# Shaping a nanobody against ClpS

A cysteine, flanked by glutamates on a helix, marks the site considered here on the ATP-dependent Clp protease adapter protein ClpS from Nostocales.

Target sequence: MSVETIEKRSTSRQLAPRYRVLLHNDDYNSMEYVVKVLMTTVTSITQPQAVSIMMEAHHNGLALVISCAQEHAEFYCETLTNHGLISTIEPDE

Starting nanobody: QVQLVESGGGLVQAEGSLRLSCLVSGDISRIYTMGWYRQAPGKQREFVARISSGGITNYADSVRGRFTISKDNSKKTLYLQMGSLQPEDTAVYYCRLIQSRDYWGQGTQVTVSS

Here is the predicted structure of the unmutated complex.
Amino acid sequence: MSVETIEKRSTSRQLAPRYRVLLHNDDYNSMEYVVKVLMTTVTSITQPQAVSIMMEAHHNGLALVISCAQEHAEFYCETLTNHGLISTIEPDE
Amino acid sequence: QVQLVESGGGLVQAEGSLRLSCLVSGDISRIYTMGWYRQAPGKQREFVARISSGGITNYADSVRGRFTISKDNSKKTLYLQMGSLQPEDTAVYYCRLIQSRDYWGQGTQVTVSS
């Protein structure tokens, strides 16, 4: 294991905790609407990425949207929820 | 630990009304979604209505205009006001809370007679 690899791993563990923003499947919203809300809420997500997230939530019940700092994760989760999607956050170990 | 306890179910005549309640015990996150689902005998559980922590509501087409979801944050209680009830509304109604985890109540029976 290289010194560079050890340092990256140690540094990552000492950074502020990250949170996963999750999208849950729901029975109300169309796939097109889910993709639109994802892209407008998390502007770094491309359309293919948003489609992939939506499909994963549809098939598996749950999908990762993004991992980010807690403050941003809370904002994304709240914004997705206020647009009628089902979203939660959890700590990213 | 979060627990959800539904109440208010029962037998009601067609065109009647009922109000379901769901009491939440335990901690509720700042960001959440709560909702009502129902399951009729021999059918899959289906979405009825939901409300977000910010007050945004959505309804299944089959209940839109007849049912109203609401919440009372001080009482940690979710409500479903059901009006113009029909026999096809007969089901076990479940309360759901989605926050860091997905919580379900044990259900309350609603039976609508013709």

Every structure and every change in binding is a computed prediction, not a measurement. Numbering runs sequentially along each chain rather than following an antibody scheme. All mutations are in the binder and are made on the running best, which changes only when a design improves on it.

## 1. Thr33Ile

Thr33, in CDR1, grazes target Thr81 and Leu85. Does Thr33Ile strengthen binding?

No, predicted binding gets weaker. The variant has no reliable placement on ClpS, and the faint original contacts do not explain why.

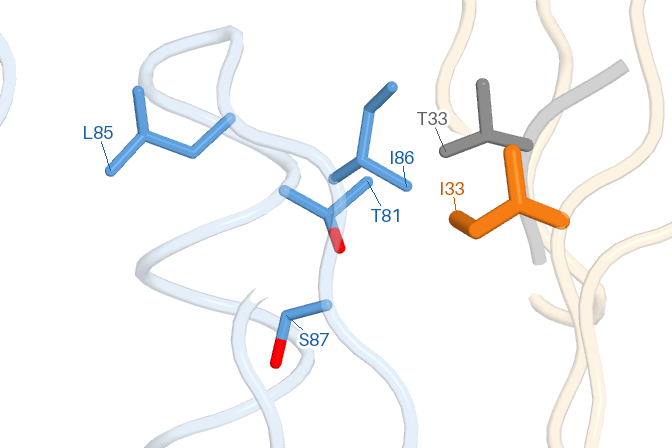
Thr33Ile near target Thr81 and Leu85, with the old side chain gray, the new one orange and target residues blue. Each close-up shows one of several predicted models, with close polar atoms joined by dashes; the discussion ignores those that don't recur across predictions.

## 2. Thr33Glu/Asn58Met

Thr33 brushes target Thr81 and Leu85, while CDR2's Asn58 rests on target Tyr28. Should we expect Thr33Glu/Asn58Met to boost binding?

No, expect a decline. No convincing complex emerges. Either the added charge or the lost amide could be responsible.

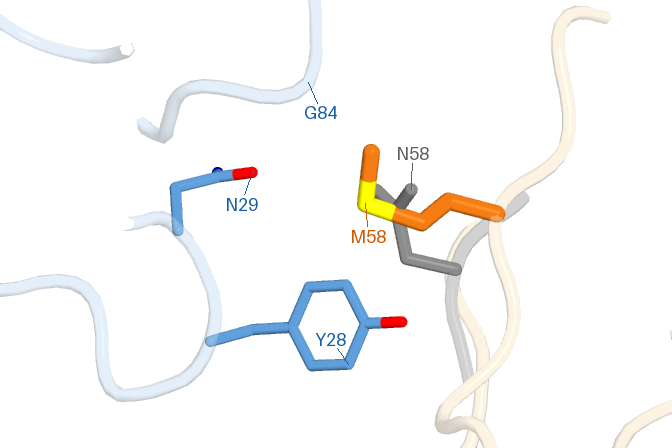
Asn58Met beside target Tyr28, Asn29 and Gly84.

## 3. Ile31Tyr/Arg50Leu

CDR1's Ile31 lies against target Glu74, Cys77 and Glu78. CDR2's Arg50 forms a salt bridge with target Asp26 and hydrogen-bonds to the target's Gly84 backbone. Is Ile31Tyr/Arg50Leu worse at binding than the running best?

Yes, it is predicted to be worse, and its placement is uncertain. Leucine cannot make arginine's polar contacts, though the bulkier tyrosine may also contribute.

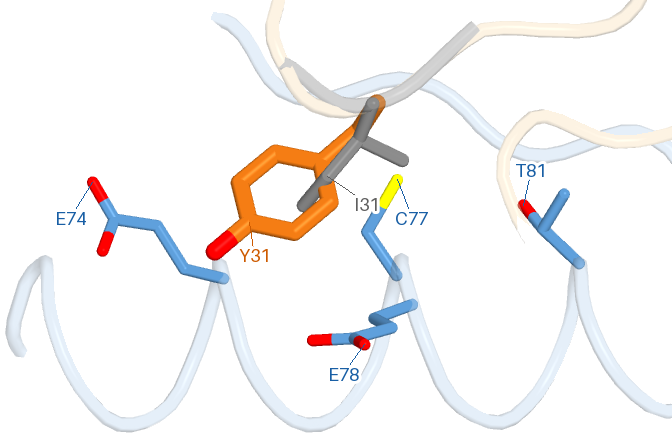
Ile31Tyr by target Glu74, Cys77, Glu78 and Thr81.

## 4. Ser100Gly

Ser100, in CDR3, just reaches target Thr88 and Ile89. What is Ser100Gly likely to do to binding?

Likely nothing: the prediction is about the same, so serine stays. Glycine keeps the same light contacts, suggesting that serine's side chain adds little.

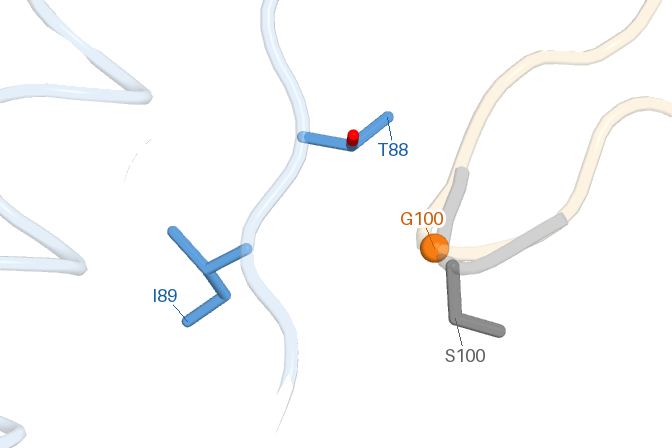
Ser100Gly next to target Thr88 and Ile89.

## 5. Ser52Lys

Ser52, in CDR2, sits against target Thr81. How would Ser52Lys change the interaction?

It is predicted to weaken it. The binder finds no clear position, perhaps because a long, charged side chain fits poorly against this end of the helix.

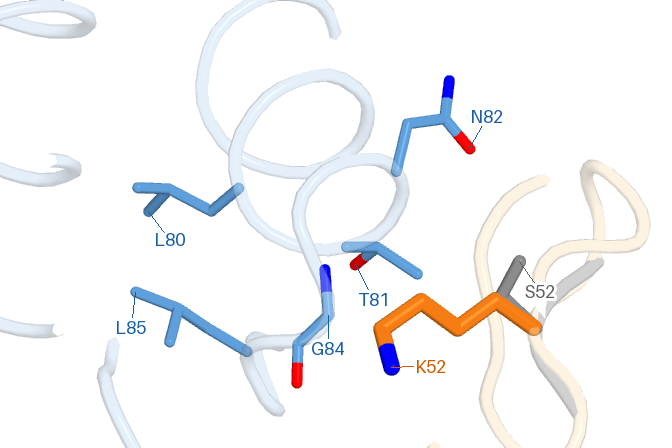
Ser52Lys laid onto the earlier pose, near target Thr81, Asn82 and Gly84.

## 6. Gly54Lys

Gly54, also in CDR2, skims target Asn82. Does Gly54Lys strengthen binding?

No, computed binding weakens. There is no dependable model of the complex, and so light an original contact leaves the cause open.

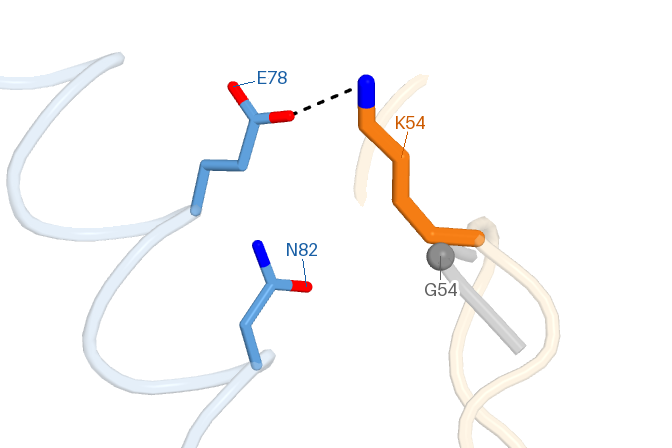
Gly54Lys near target Glu78 and Asn82.

## 7. Arg30His/Arg50Ile

CDR1's Arg30 forms salt bridges with target Glu74 and Glu78, while Arg50 engages target Asp26 and Gly84. Should we expect a boost from Arg30His/Arg50Ile?

No, expect binding to decline. The docking becomes uncertain. Removing positive charges opposite acidic residues is a plausible cause, but neither mutation can be singled out.

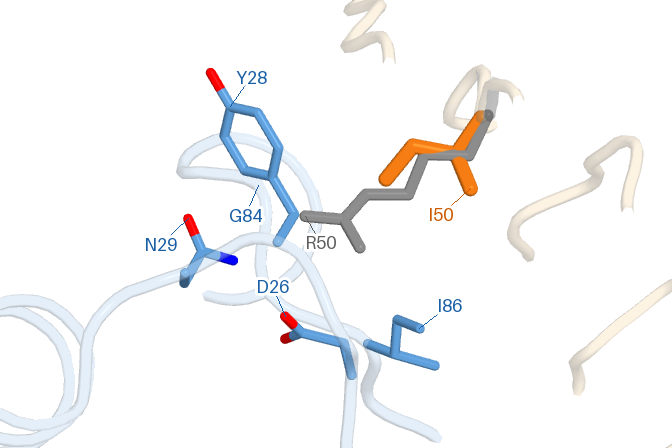
Arg50Ile laid onto the earlier pose, by target Asp26, Tyr28 and Gly84.

## 8. Ser100Leu

Ser100 still only brushes target Thr88 and Ile89. Is the Ser100Leu variant worse at binding than the running best?

No, it is predicted to be better, and it becomes the running best. Leu100 nestles against target Glu74, Cys77 and Ile89, and forms a backbone-to-backbone hydrogen bond with that isoleucine. It probably helps by burying nonpolar surface between helix and strand.

The binder also shifts. Its Ile31 leaves target Glu74 and Cys77 for Thr81 and Asn82, its framework Phe47 gains contact with target Asp27, and its Arg30 loses the salt bridge to target Glu74.

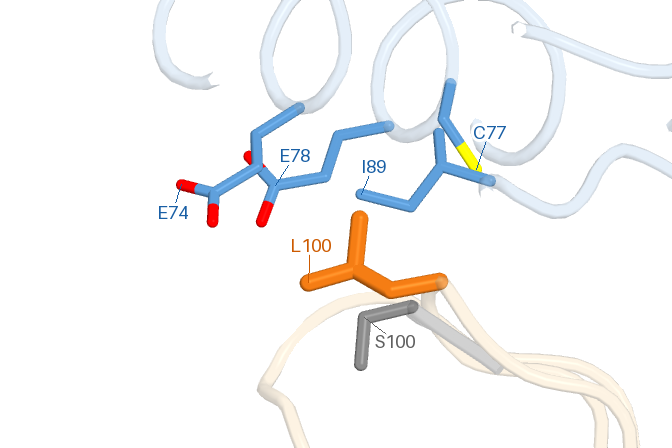
Ser100Leu among target Glu74, Cys77 and Ile89, with the old binder laid onto the new pose.

## 9. Ile31Asn/Asp102His

Ile31 now leans on target Thr81 and Asn82, and CDR3's Asp102 grazes target His24 and Thr88. What is Ile31Asn/Asp102His likely to do to binding?

The prediction is a large loss, with no trustworthy placement. Polar asparagine may cover the helix less well than isoleucine, although the histidine could share the blame.

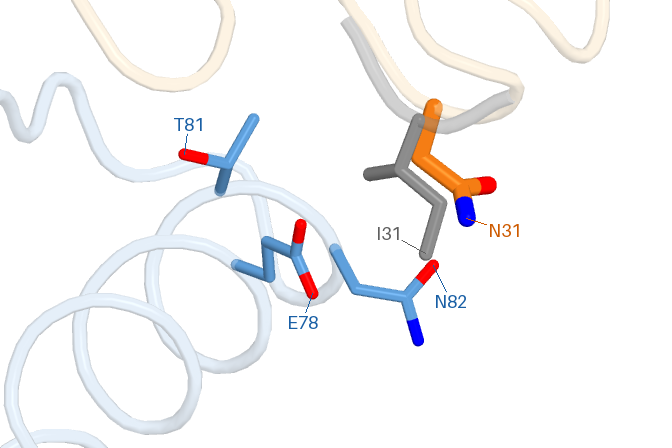
Ile31Asn laid onto the earlier pose, against target Glu78, Thr81 and Asn82.

## 10. Arg96Ile/Leu100Ile

CDR3's Arg96 lightly contacts target His24 and Ile86, while Leu100 sits among target Glu74, Cys77 and Ile89. How would Arg96Ile/Leu100Ile change the interaction?

It would be expected to weaken it greatly. No clear binding mode remains. Isoleucine branches nearer the backbone than leucine and may fit position 100 badly, or the loss of arginine may be what matters.

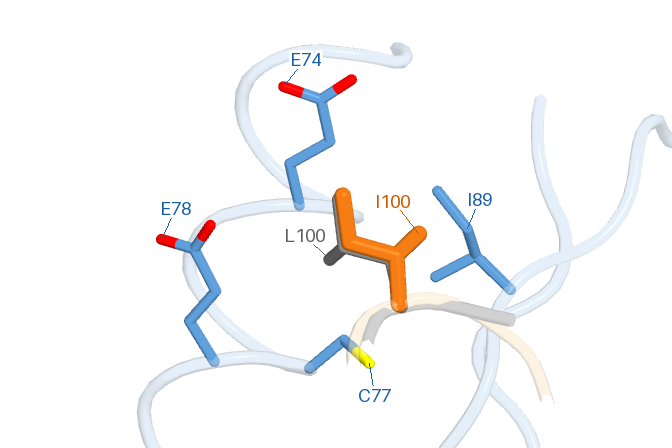
Leu100Ile laid onto the earlier pose, among target Glu74, Cys77 and Ile89.

## 11. Thr33Ile

In the shifted binder, Thr33 just reaches target Tyr28. Does Thr33Ile strengthen binding in this setting?

No, predicted binding gets much weaker, and the complex is poorly defined. The larger side chain may not suit this arrangement, but the contacts give no clear reason.

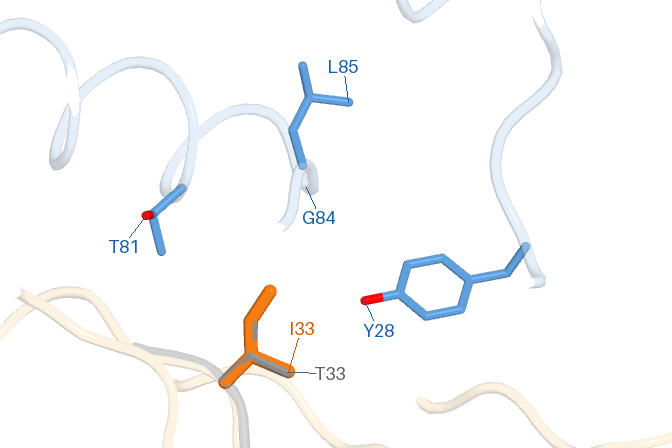
Thr33Ile laid onto the earlier pose, near target Tyr28, Thr81 and Gly84.

## 12. Ser52Leu

Ser52 now has no consistent contact with the target. Should we expect Ser52Leu to boost binding?

Yes, a large boost is predicted, and this design becomes the running best. Leu52 itself only skims target Thr81, Asn82 and Gly84. Elsewhere, binder Arg50 regains its hydrogen bond to the target's Gly84 backbone, binder Asn58 hydrogen-bonds to target Tyr28, and binder Phe47 leaves target Asp27 and Tyr28.

The benefit may therefore be indirect, with a nonpolar side chain settling CDR2 in a way that lysine, tried on the starting design, did not.

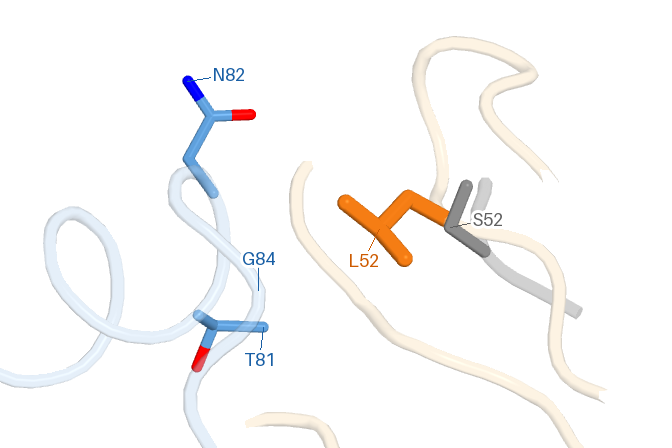
Ser52Leu beside target Thr81, Asn82 and Gly84.

## 13. Tyr59Phe/Leu100Gly

CDR2's Tyr59 grazes target Tyr28, and Leu100 presses against target Glu74, Cys77 and Ile89. Is Tyr59Phe/Leu100Gly worse at binding than the running best?

Yes, it is modelled as worse. Phe59 makes no lasting contact. Gly100 keeps the backbone hydrogen bond to target Ile89 but loses leucine's packing, which is the likelier cause, though the paired mutations leave this unproven.

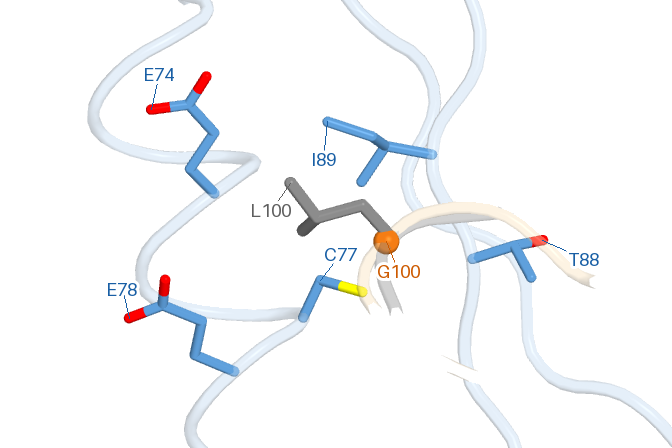
Leu100Gly by target Glu74, Cys77 and Ile89.

## 14. Thr33Ile/Gly54Asp

Thr33 now brushes target Thr81, and Gly54 has no stable target contact. What is Thr33Ile/Gly54Asp likely to do to binding?

It is predicted to enhance it, and both mutations join the running best. Ile33 fits against target Thr81 and Gly84, binder Phe47 returns to target Asp27, and Asp54 finds no steady partner.

Thr33Ile alone lost in designs 1 and 11, so its value appears to depend on context. Leu52 may have positioned it to pack, or Asp54 may help indirectly; this design cannot separate the two.

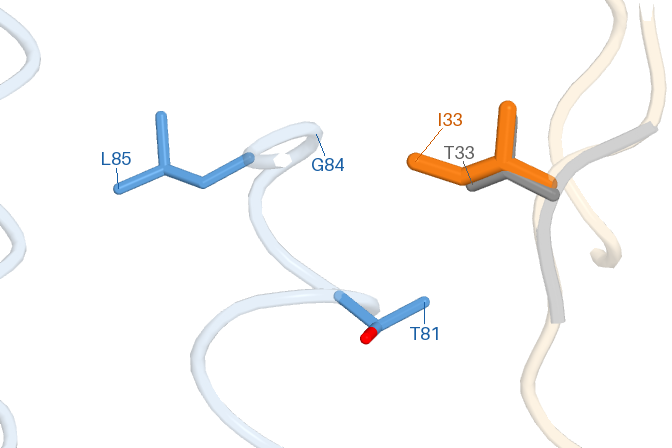
Thr33Ile beside target Thr81, Gly84 and Leu85.

## 15. Arg96Glu

Arg96 now lies against target Ile86. How would Arg96Glu change the interaction?

It is predicted to weaken it sharply, leaving no credible placement. Glutamate is shorter and oppositely charged, so it may both lose the packing and be repelled by this acidic site.

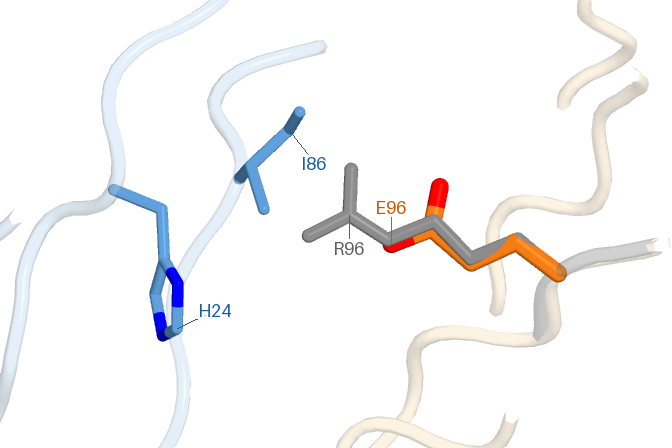
Arg96Glu laid onto the earlier pose, near target His24 and Ile86.

## 16. Ile98Leu

Ile98, in CDR3, also rests on target Ile86. Does Ile98Leu strengthen binding?

No, computed binding gets weaker. Leu98 still packs against the same residue, so the contacts do not explain the loss. Isoleucine's branching may better support the local backbone shape.

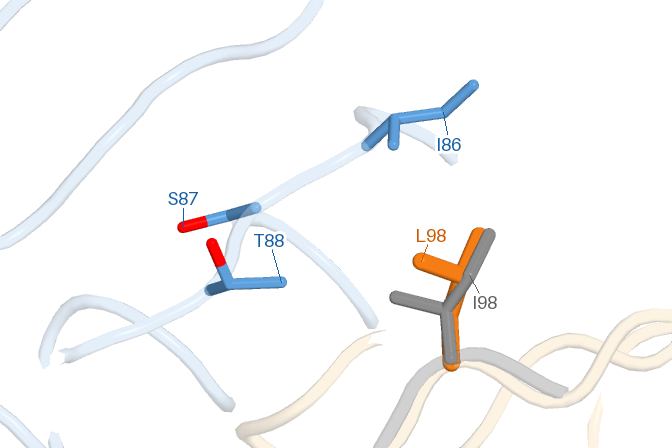
Ile98Leu alongside target Ile86, Ser87 and Thr88.

## What ClpS wants from a binder

The overall best is design 14, carrying Thr33Ile/Ser52Leu/Gly54Asp/Ser100Leu. It is predicted to bind far better than the start, with a confidently modelled interface.

Final sequence: QVQLVESGGGLVQAEGSLRLSCLVSGDISRIYIMGWYRQAPGKQREFVARILSDGITNYADSVRGRFTISKDNSKKTLYLQMGSLQPEDTAVYYCRLIQLRDYWGQGTQVTVSS

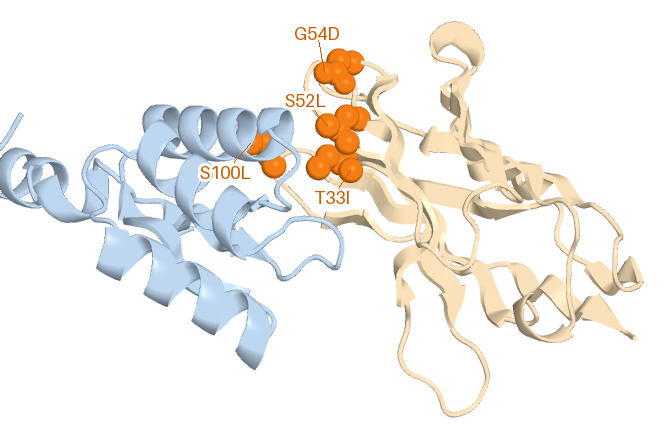
The final complex, with ClpS pale blue, the binder pale orange and side chains that differ from the start as orange spheres.

The predictions favor nonpolar packing supported by hydrogen bonds. Binder Leu100 lodges by target Cys77 and pairs its backbone with target Ile89. Binder Ile31 and Ile33 cover the helix end around target Thr81, while binder Arg96 and Ile98 rest on target Ile86. At the target's loops, binder Arg50 and Asn58 hydrogen-bond to target Gly84 and Tyr28 respectively, and binder Phe47 meets target Asp27. Leucine is favored at binder position 52 despite its light contact, and Ile33 appears in an improved design only alongside Leu52 and Asp54.

In the binder, the predictions disfavor lysine at 52 or 54, glutamate at 96 and even leucine at 98. Replacing its Ile31, Arg50, Asn58 or Leu100 also looks risky, though that evidence comes from paired mutations.